# Engineering an antibody Fv against an IS200/IS605 family transposase

The target is a bacterial transposase of the IS200/IS605 family, and the sequence used here may be a single domain of it.

Target sequence: MVLDKNTHSVFSINIHIVFCIKYRRKVLNDTISERLKDIFKKIAPKYDIILTDWEHDTDHIHMLIRMSPKTELSKFINAYKSASSRLIKKDFPSIKSMLWKESFWSRSYLAISVGGAPIEVVKKYIENQGKQR

The binding site consists mostly of β-strands and their neighbouring loops. The binder is an antibody Fv, made of a VH and a VL chain.

Starting design: VH: EVQLVESGGGLVQPGGSLRLSCAASGYTFSDGIIHWVRQAPGKGLEWIGGIIPVMGASIFSPKFKGRFTISADTSKNTAYLQMNSLRAEDTAVYYCARSYYPRPFDYWGQGTLVTVSS VL: DIQMTQSPSSLSASVGDRVTITCRASSSSSNIYVHWYQQKPGKAPKLLIYSNNNLQSGVPSRFSGSRSGTDFTLTISSLQPEDFATYYCQQSSLTSFRRTFGQGTKVEIK

Backbone model:
Amino acid sequence: MVLDKNTHSVFSINIHIVFCIKYRRKVLNDTISERLKDIFKKIAPKYDIILTDWEHDTDHIHMLIRMSPKTELSKFINAYKSASSRLIKKDFPSIKSMLWKESFWSRSYLAISVGGAPIEVVKKYIENQGKQR
Amino acid sequence: EVQLVESGGGLVQPGGSLRLSCAASGYTFSDGIIHWVRQAPGKGLEWIGGIIPVMGASIFSPKFKGRFTISADTSKNTAYLQMNSLRAEDTAVYYCARSYYPRPFDYWGQGTLVTVSS
Amino acid sequence: DIQMTQSPSSLSASVGDRVTITCRASSSSSNIYVHWYQQKPGKAPKLLIYSNNNLQSGVPSRFSGSRSGTDFTLTISSLQPEDFATYYCQQSSLTSFRRTFGQGTKVEIK
């Protein structure tokens, strides 16, 4: 379903997020990426976030998410960065020497809206609401 | 006027490397995404990957990950495609294209030919 | 990845004909957006239709796009001499960063 719902609203909120490793240090591989993705998937539901795509390179990660109007995105990002940084260093201690002062994430990040449901879907939903009186 | 100009194509031997450039003008370079697309002779279009210049963040089609890298220099309004371990099947015209936030490719360069042959 | 199967691979038509080209997505997701490009020999592709049915600025109104389920259609209502070209669909979606093109449809003079 393109539209998401709760008791009081219908929404389609999709965000492209990019996180970079501090100073673009090339520490990511497939194993580390999968662990970071697992951590993301464990934390995200607490914030009404669904991960829909994940792509990594050696020094950054692209994420595509769906969220709700209630989602506190900045709080989620802070919680995820804090937890993932700690857990990755614990699980993969050898990366500490590859990092600048053991700092994992860059402070900055990208969050861009990628749009919502196609207009055709929204029009059909609105038409059906008029029929349900 | 938005313009994208590719350069750096030419003849290269199998196993070789080549770096292509995409010079952008007529818009704020950091606002758009630059994509690379190739077209082998007589064949269709194939998306290689793209880069968000403001973050220096690239993403690839799985087919090209590892052999190709994409970078950008915002001070020169230029994106780059670094191609390594080239094969005969990499012979194609290489285009760069722009999108704003991951939507259509609204402007394209005219392409640069890469020929991989002994 | 979402595959786009474009049909026909080629067609012959006369000036004035109505032409229909179809791309079928491998996924039934409503989160898919399809864009249509025109390419003439030796030239770069040119955007015609974006996000299923939106006409790009400067493109003649004889071009239109539509969607029915997993089928996305480009229609040229009355073919003109300058419309003999190859046409490509491209998908993008709300659930994947990746882009895929259809294999193209060559429209030739009959």

Residues are numbered sequentially along each chain, without an antibody numbering scheme. All structures and effects on binding are computed predictions, not measurements.

The target's strands carry hydrophobic residues (Val18, Leu64, Leu110, Ile112), histidines (His16, His60, His62) and acids (Asp53, Glu55, Asp57). In the starting model, the binder's CDR-H2 loop lies against Leu110, His60 and His62, CDR-H3 covers Ile112 and Val114, and CDR-L3 meets the region around Asp53 and Glu55. Each trial makes one or more replacements in the baseline, meaning the best design so far, and is compared with it.

## Trial 1: VL N53G

After VL N53G, the binder is predicted to hold the target about as tightly as the baseline does. VL Asn53, in CDR-L2, only grazes target Glu120, and glycine does the same. The amide side chain appears to contribute little, and the baseline stays as it is.

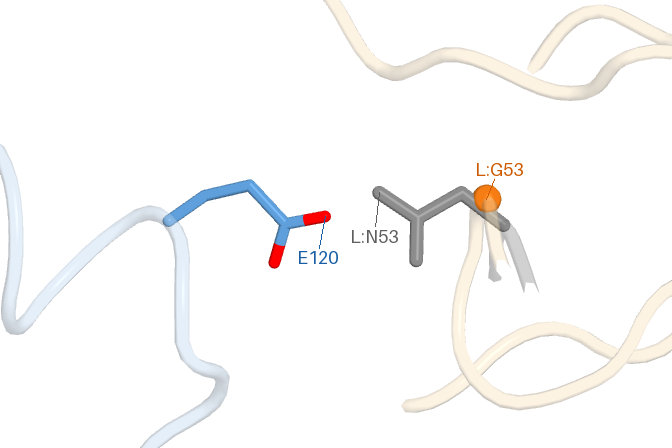
VL N53G beside target Glu120, with the old side chain in gray, the new residue in orange and the target in blue. Only one of the repeated predictions is pictured each time, with dashes for its possible hydrogen bonds; the text goes by what most predictions agree on, which may be fewer bonds.

## Trial 2: VL F97Y

If VL F97Y is built into the binder, the target is expected to find it a looser partner. VL Phe97, in CDR-L3, nestles among target His16, Asp53, Glu55, His62, Met63 and Leu64, and its backbone hydrogen-bonds to Asp53. Tyrosine keeps all of this and adds hydrogen bonding to the backbone of Met63 and Leu64.

A buried hydroxyl needs room and must give up its bonds to water, costs that may outweigh the new interactions here. Phe97 stays.

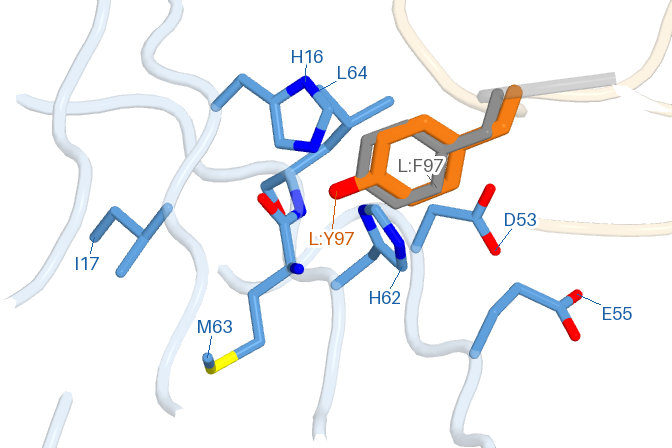
VL F97Y among target His16, Asp53, Glu55, His62, Met63 and Leu64.

## Trial 3: VL F97W

For VL F97W, predicted affinity goes down. Tryptophan keeps most of the phenylalanine's neighbours but loses the packing against target Glu55 and the backbone hydrogen bond to Asp53. Elsewhere, VH Ala57 gains contact with target Val18. Since both larger aromatics do worse, the space probably fits phenylalanine closely, and the baseline retains it.

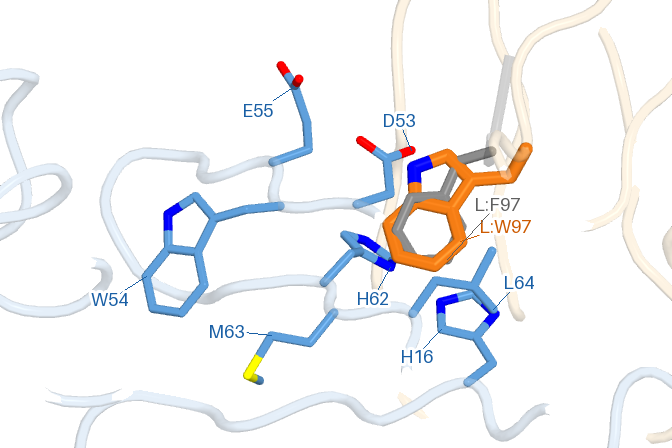
VL F97W among target His16, Asp53, Trp54, Glu55, His62 and Leu64.

## Trial 4: VL Y33I

Following VL Y33I, the binder is predicted to bind about as strongly as before. VL Tyr33, in CDR-L1, hydrogen-bonds to the backbone of target Gly116 and rests against Pro118, whereas isoleucine merely brushes Pro118. These contacts with the target therefore seem dispensable. The baseline is unchanged.

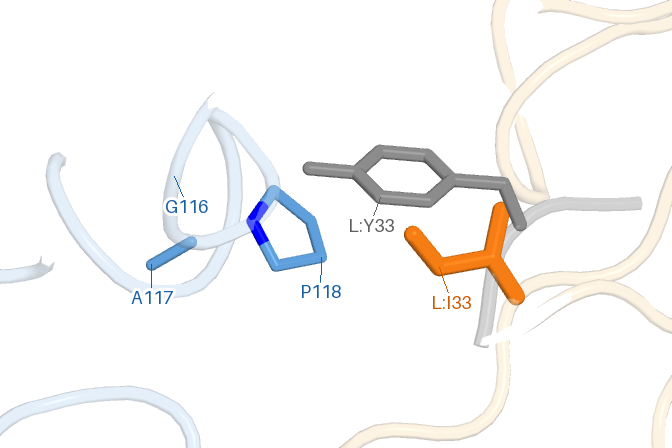
VL Y33I beside target Gly116, Ala117 and Pro118.

## Trial 5: VH I59R+Y101F+P102N

Carrying VH I59R+Y101F+P102N, the binder falls far short of the baseline in predicted binding. In CDR-H2, Arg59 keeps the isoleucine's packing against target Glu55 and His62 and adds salt bridges to Asp53 and Glu55. In CDR-H3, Phe101 touches target Val114 as well as the tyrosine's partner, Ile112. Asn102 trades the proline's packing against Val114 for a hydrogen bond to its backbone.

Meanwhile, VL Phe97 loses its packing and backbone hydrogen bond with target Asp53, and VL Asn31 loses target Val2. The arginine may compete with Phe97 for Asp53, but no replacement is tested alone, so the cause remains uncertain. None is kept.

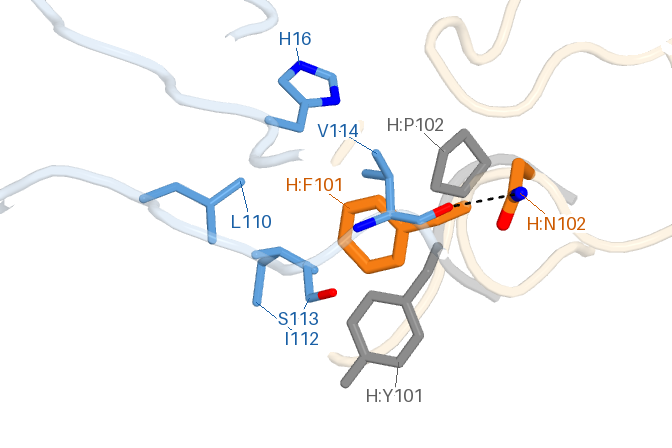
VH Y101F+P102N with target His16, Leu110, Ile112, Ser113 and Val114.

## Trial 6: VL S30G

In the VL S30G variant, predicted recognition of the target is about equal to that of the baseline. VL Ser30, in CDR-L1, skims target Val2 and Pro118, and glycine makes equally faint contact with Pro118 and Val121. There seems to be little to lose at this edge of the interface. Ser30 stays.

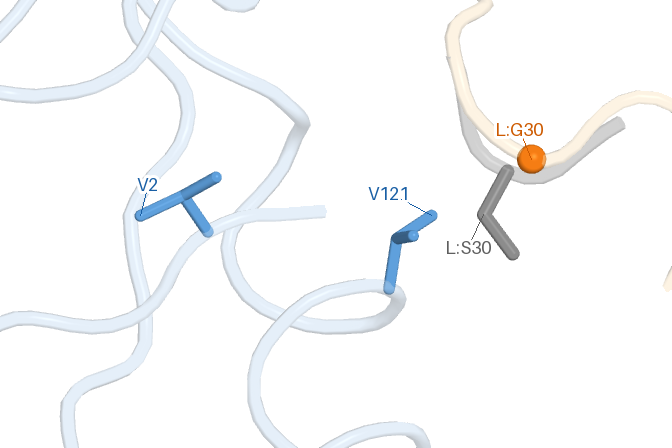
VL S30G near target Val2 and Val121.

## Trial 7: VH G56E + VH P102L + VL Y33R

After VH G56E + VH P102L + VL Y33R, the binder is predicted to hold the target more tightly than the baseline does. Glu56, in CDR-H2, preserves the glycine's backbone hydrogen bond to target Arg24. Leu102, in CDR-H3, lies against target Val114 as the proline does. Arg33, in CDR-L1, gives up the tyrosine's contacts with target Gly116 and Pro118 and finds no lasting partner.

The contacts do not clearly explain the gain. Leucine may cover the hydrophobic surface better, and glutamate may suit the positive charge of Arg24, although no salt bridge is modelled. The credit belongs to the set, and all three replacements enter the baseline.

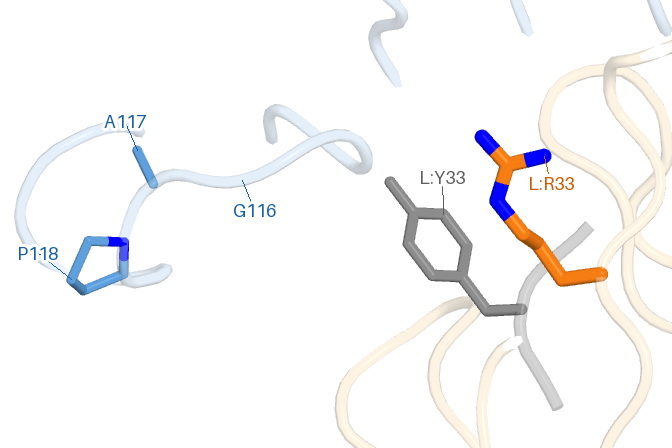
VL Y33R with target Gly116, Ala117 and Pro118.

## Trial 8: VH Y100S

If VH Y100S is introduced, the binder is expected to become a looser partner for the target. Neither tyrosine nor serine at this CDR-H3 position touches the target consistently in this comparison. The variant even gains contacts elsewhere: VH Ala57 with target Val18, VH Tyr101 with target His16, and a hydrogen bond from VL Ser30 to the backbone of target Met1.

These changes do not account for the loss, though the aromatic ring may help to shape its loop. Tyr100 is retained.

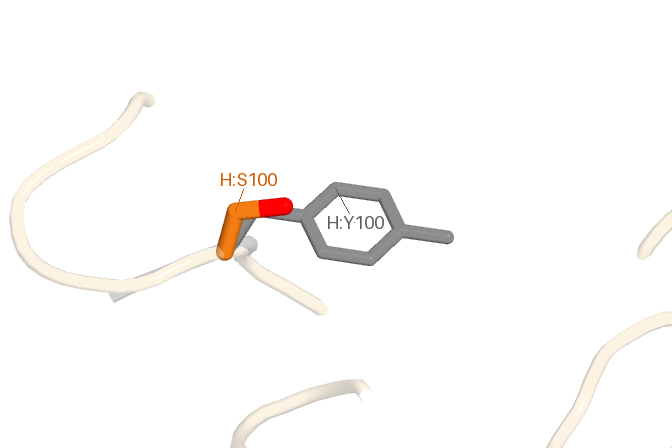
VH Y100S, with no target residue near enough to be drawn.

## Trial 9: VH M55D + VH I59T + VL T95Y

For VH M55D + VH I59T + VL T95Y, predicted affinity drops sharply. In the baseline, VH Met55 sits against target Val18, Tyr109 and Leu110, with its backbone hydrogen-bonded to Arg24. VH Ile59 touches target His62, and VL Thr95, in CDR-L3, touches target Thr52.

The variant cannot be placed reliably on the target, so its contacts are unknown. A charged aspartate on a hydrophobic patch is a plausible liability, but the smaller threonine or bulkier tyrosine could also be responsible. The set is discarded.

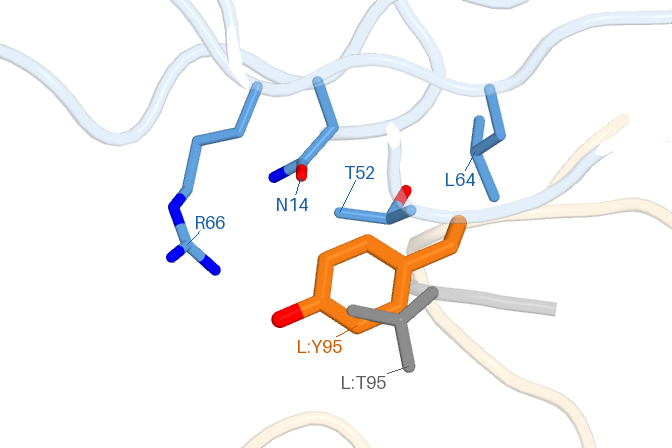
VL T95Y, overlaid on the earlier design's pose, with target Asn14, Thr52, Leu64 and Arg66.

## Trial 10: VH S58R

Following VH S58R, the binder is predicted to bind more strongly. VH Ser58, in CDR-H2, hydrogen-bonds through its backbone to target His60 and His62. Arginine preserves those bonds, lies along His60 and forms salt bridges with target Asp57 and Asp59. VH Ala57 also gains contact with target Val18.

The new positive charge comes close to target Arg24, but pairing with the acids apparently outweighs that repulsion. A residue that binds through its backbone can leave its side chain free for further work. Arg58 joins the baseline.

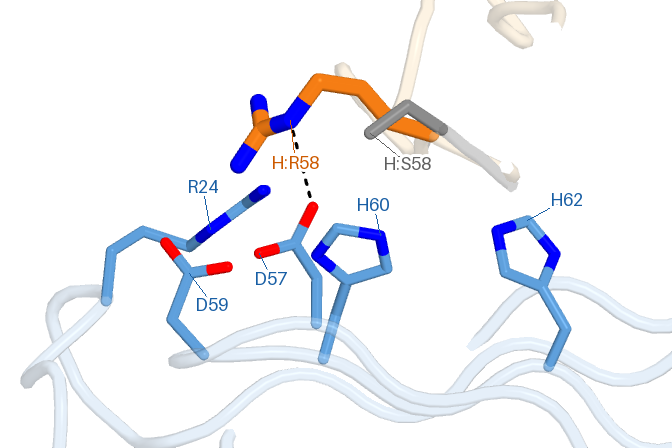
VH S58R with target Arg24, Asp57, Asp59, His60 and His62.

## Trial 11: VH I33M

Carrying VH I33M, the binder outperforms the baseline in predicted binding. Neither isoleucine nor methionine at this CDR-H1 position makes a persistent contact with the target, so the contacts offer no explanation. The flexible, unbranched methionine may let neighbouring loops settle more favorably. Met33 is carried forward.

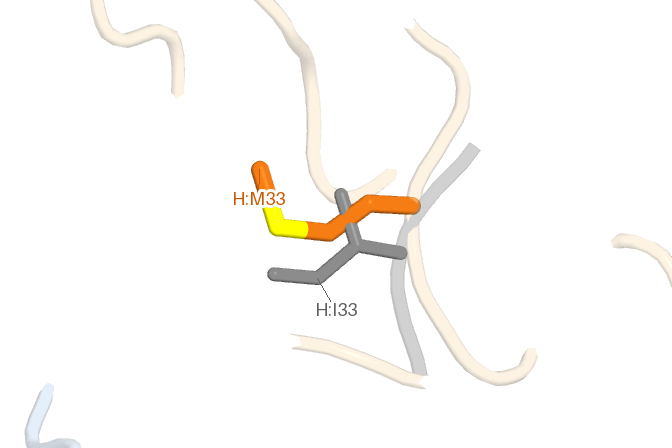
VH I33M, with no target residue close enough to appear.

## Trial 12: VH I52R + VH L102I + VL L94I

In the VH I52R + VH L102I + VL L94I variant, predicted recognition is far poorer than in the baseline. Before the change, VH Ile52 in CDR-H2 meets target Leu110, VH Leu102 now spans target Leu64 and Val114, and VL Leu94 in CDR-L3 rests on target Gly115.

No dependable binding pose emerges for the variant. Arginine in place of a hydrophobic contact is the most drastic change chemically, though either isoleucine could also disturb packing by branching closer to the backbone. The trial cannot separate these effects, and the baseline stands.

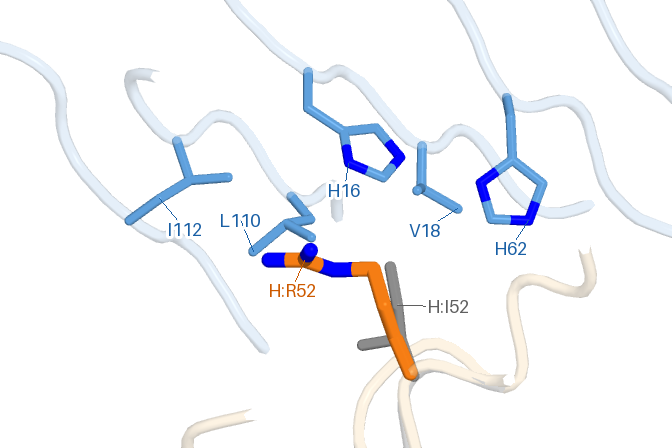
VH I52R, overlaid on the earlier design's pose, with target His16, Val18, His62, Leu110 and Ile112.

## Trial 13: VH I52W

After VH I52W, the binder is predicted to hold the target far more loosely than the baseline does. Tryptophan leaves the isoleucine's partner, target Leu110, and lies against His16 and His62 instead. VH Ala57 loses target His60, while VH Ile59 gains target Glu55.

The large ring probably shifts the seating of CDR-H2. A need for a compact hydrophobic residue would fit both this result and the arginine-containing variant. Ile52 stays.

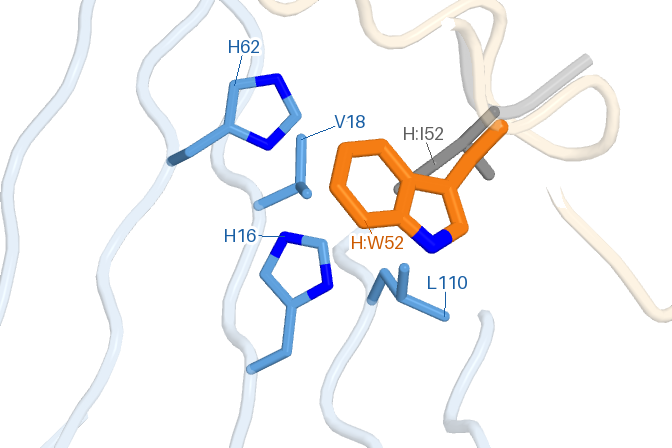
VH I52W with target His16, Val18, His62 and Leu110.

## Trial 14: VL S30V

If VL S30V is built into the binder, the target is expected to find it an essentially unchanged partner. Neither serine nor valine at this CDR-L1 position keeps in contact with the target. Together with the glycine result, this suggests a position tolerant of small residues. The replacement is not adopted.

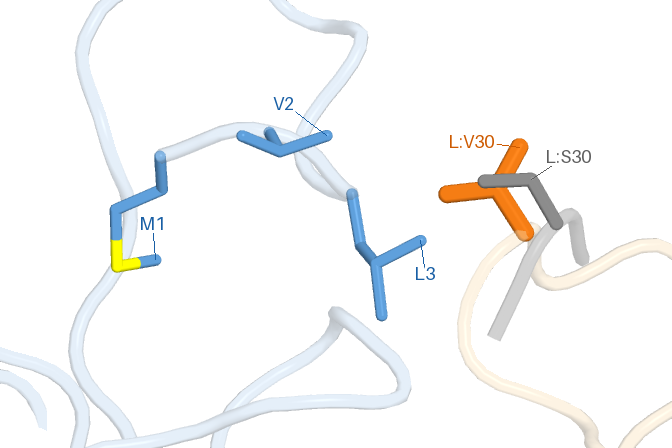
VL S30V near target Met1, Val2 and Leu3.

## The resulting design: VH I33M+G56E+S58R+P102L and VL Y33R

The best design is the baseline established in trial 11, and its predicted binding is far better than that of the starting Fv.

Final design: VH: EVQLVESGGGLVQPGGSLRLSCAASGYTFSDGMIHWVRQAPGKGLEWIGGIIPVMEARIFSPKFKGRFTISADTSKNTAYLQMNSLRAEDTAVYYCARSYYLRPFDYWGQGTLVTVSS VL: DIQMTQSPSSLSASVGDRVTITCRASSSSSNIRVHWYQQKPGKAPKLLIYSNNNLQSGVPSRFSGSRSGTDFTLTISSLQPEDFATYYCQQSSLTSFRRTFGQGTKVEIK

Its interface is modelled with confidence. CDR-H2 and CDR-L3 supply much of the contact, while in CDR-H3 both Tyr100 and Tyr101 lie against target Ile112.

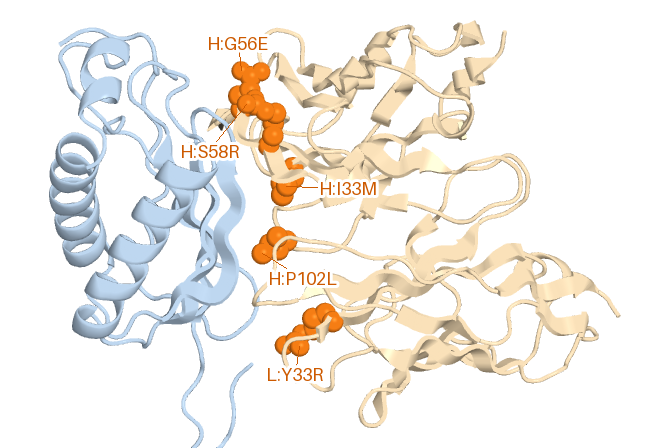
The whole final complex, with the target in pale blue, the binder in pale orange and side chains that differ from the start as orange spheres.

## What this target wants from a binder

The predictions favor closely fitted hydrophobic side chains across the strands: phenylalanine at VL 97 among target His16, His62 and Leu64, and compact isoleucine at VH 52 against target Leu110. The favored design also places VH Met55 on target Val18, Tyr109 and Leu110, VH Ile59 on His62, and VH Leu102 on Leu64 and Val114, although these positions are varied only in combination.

Around that core, the predictions favor positive charge facing the target's acids. VH Arg58 pairs with Asp57 and Asp59, and the unaltered VL Arg98 pairs with Glu55. The backbone hydrogen bonds from CDR-H2 to target Arg24, His60 and His62 are preserved, as is the one from VL Phe97 to Asp53. Methionine at VH 33 and tyrosine at VH 100 are also preferred, possibly for supporting the loops.

The predictions disfavor larger aromatics at VL 97, tryptophan at VH 52, serine at VH 100, and the combinations that put a charge at VH 52, 55 or 59. The single replacements at VL 30, 33 and 53 make little difference. Added hydrogen bonds or salt bridges do not guarantee better predicted binding, and the clearest case in their favor leaves the existing contacts intact.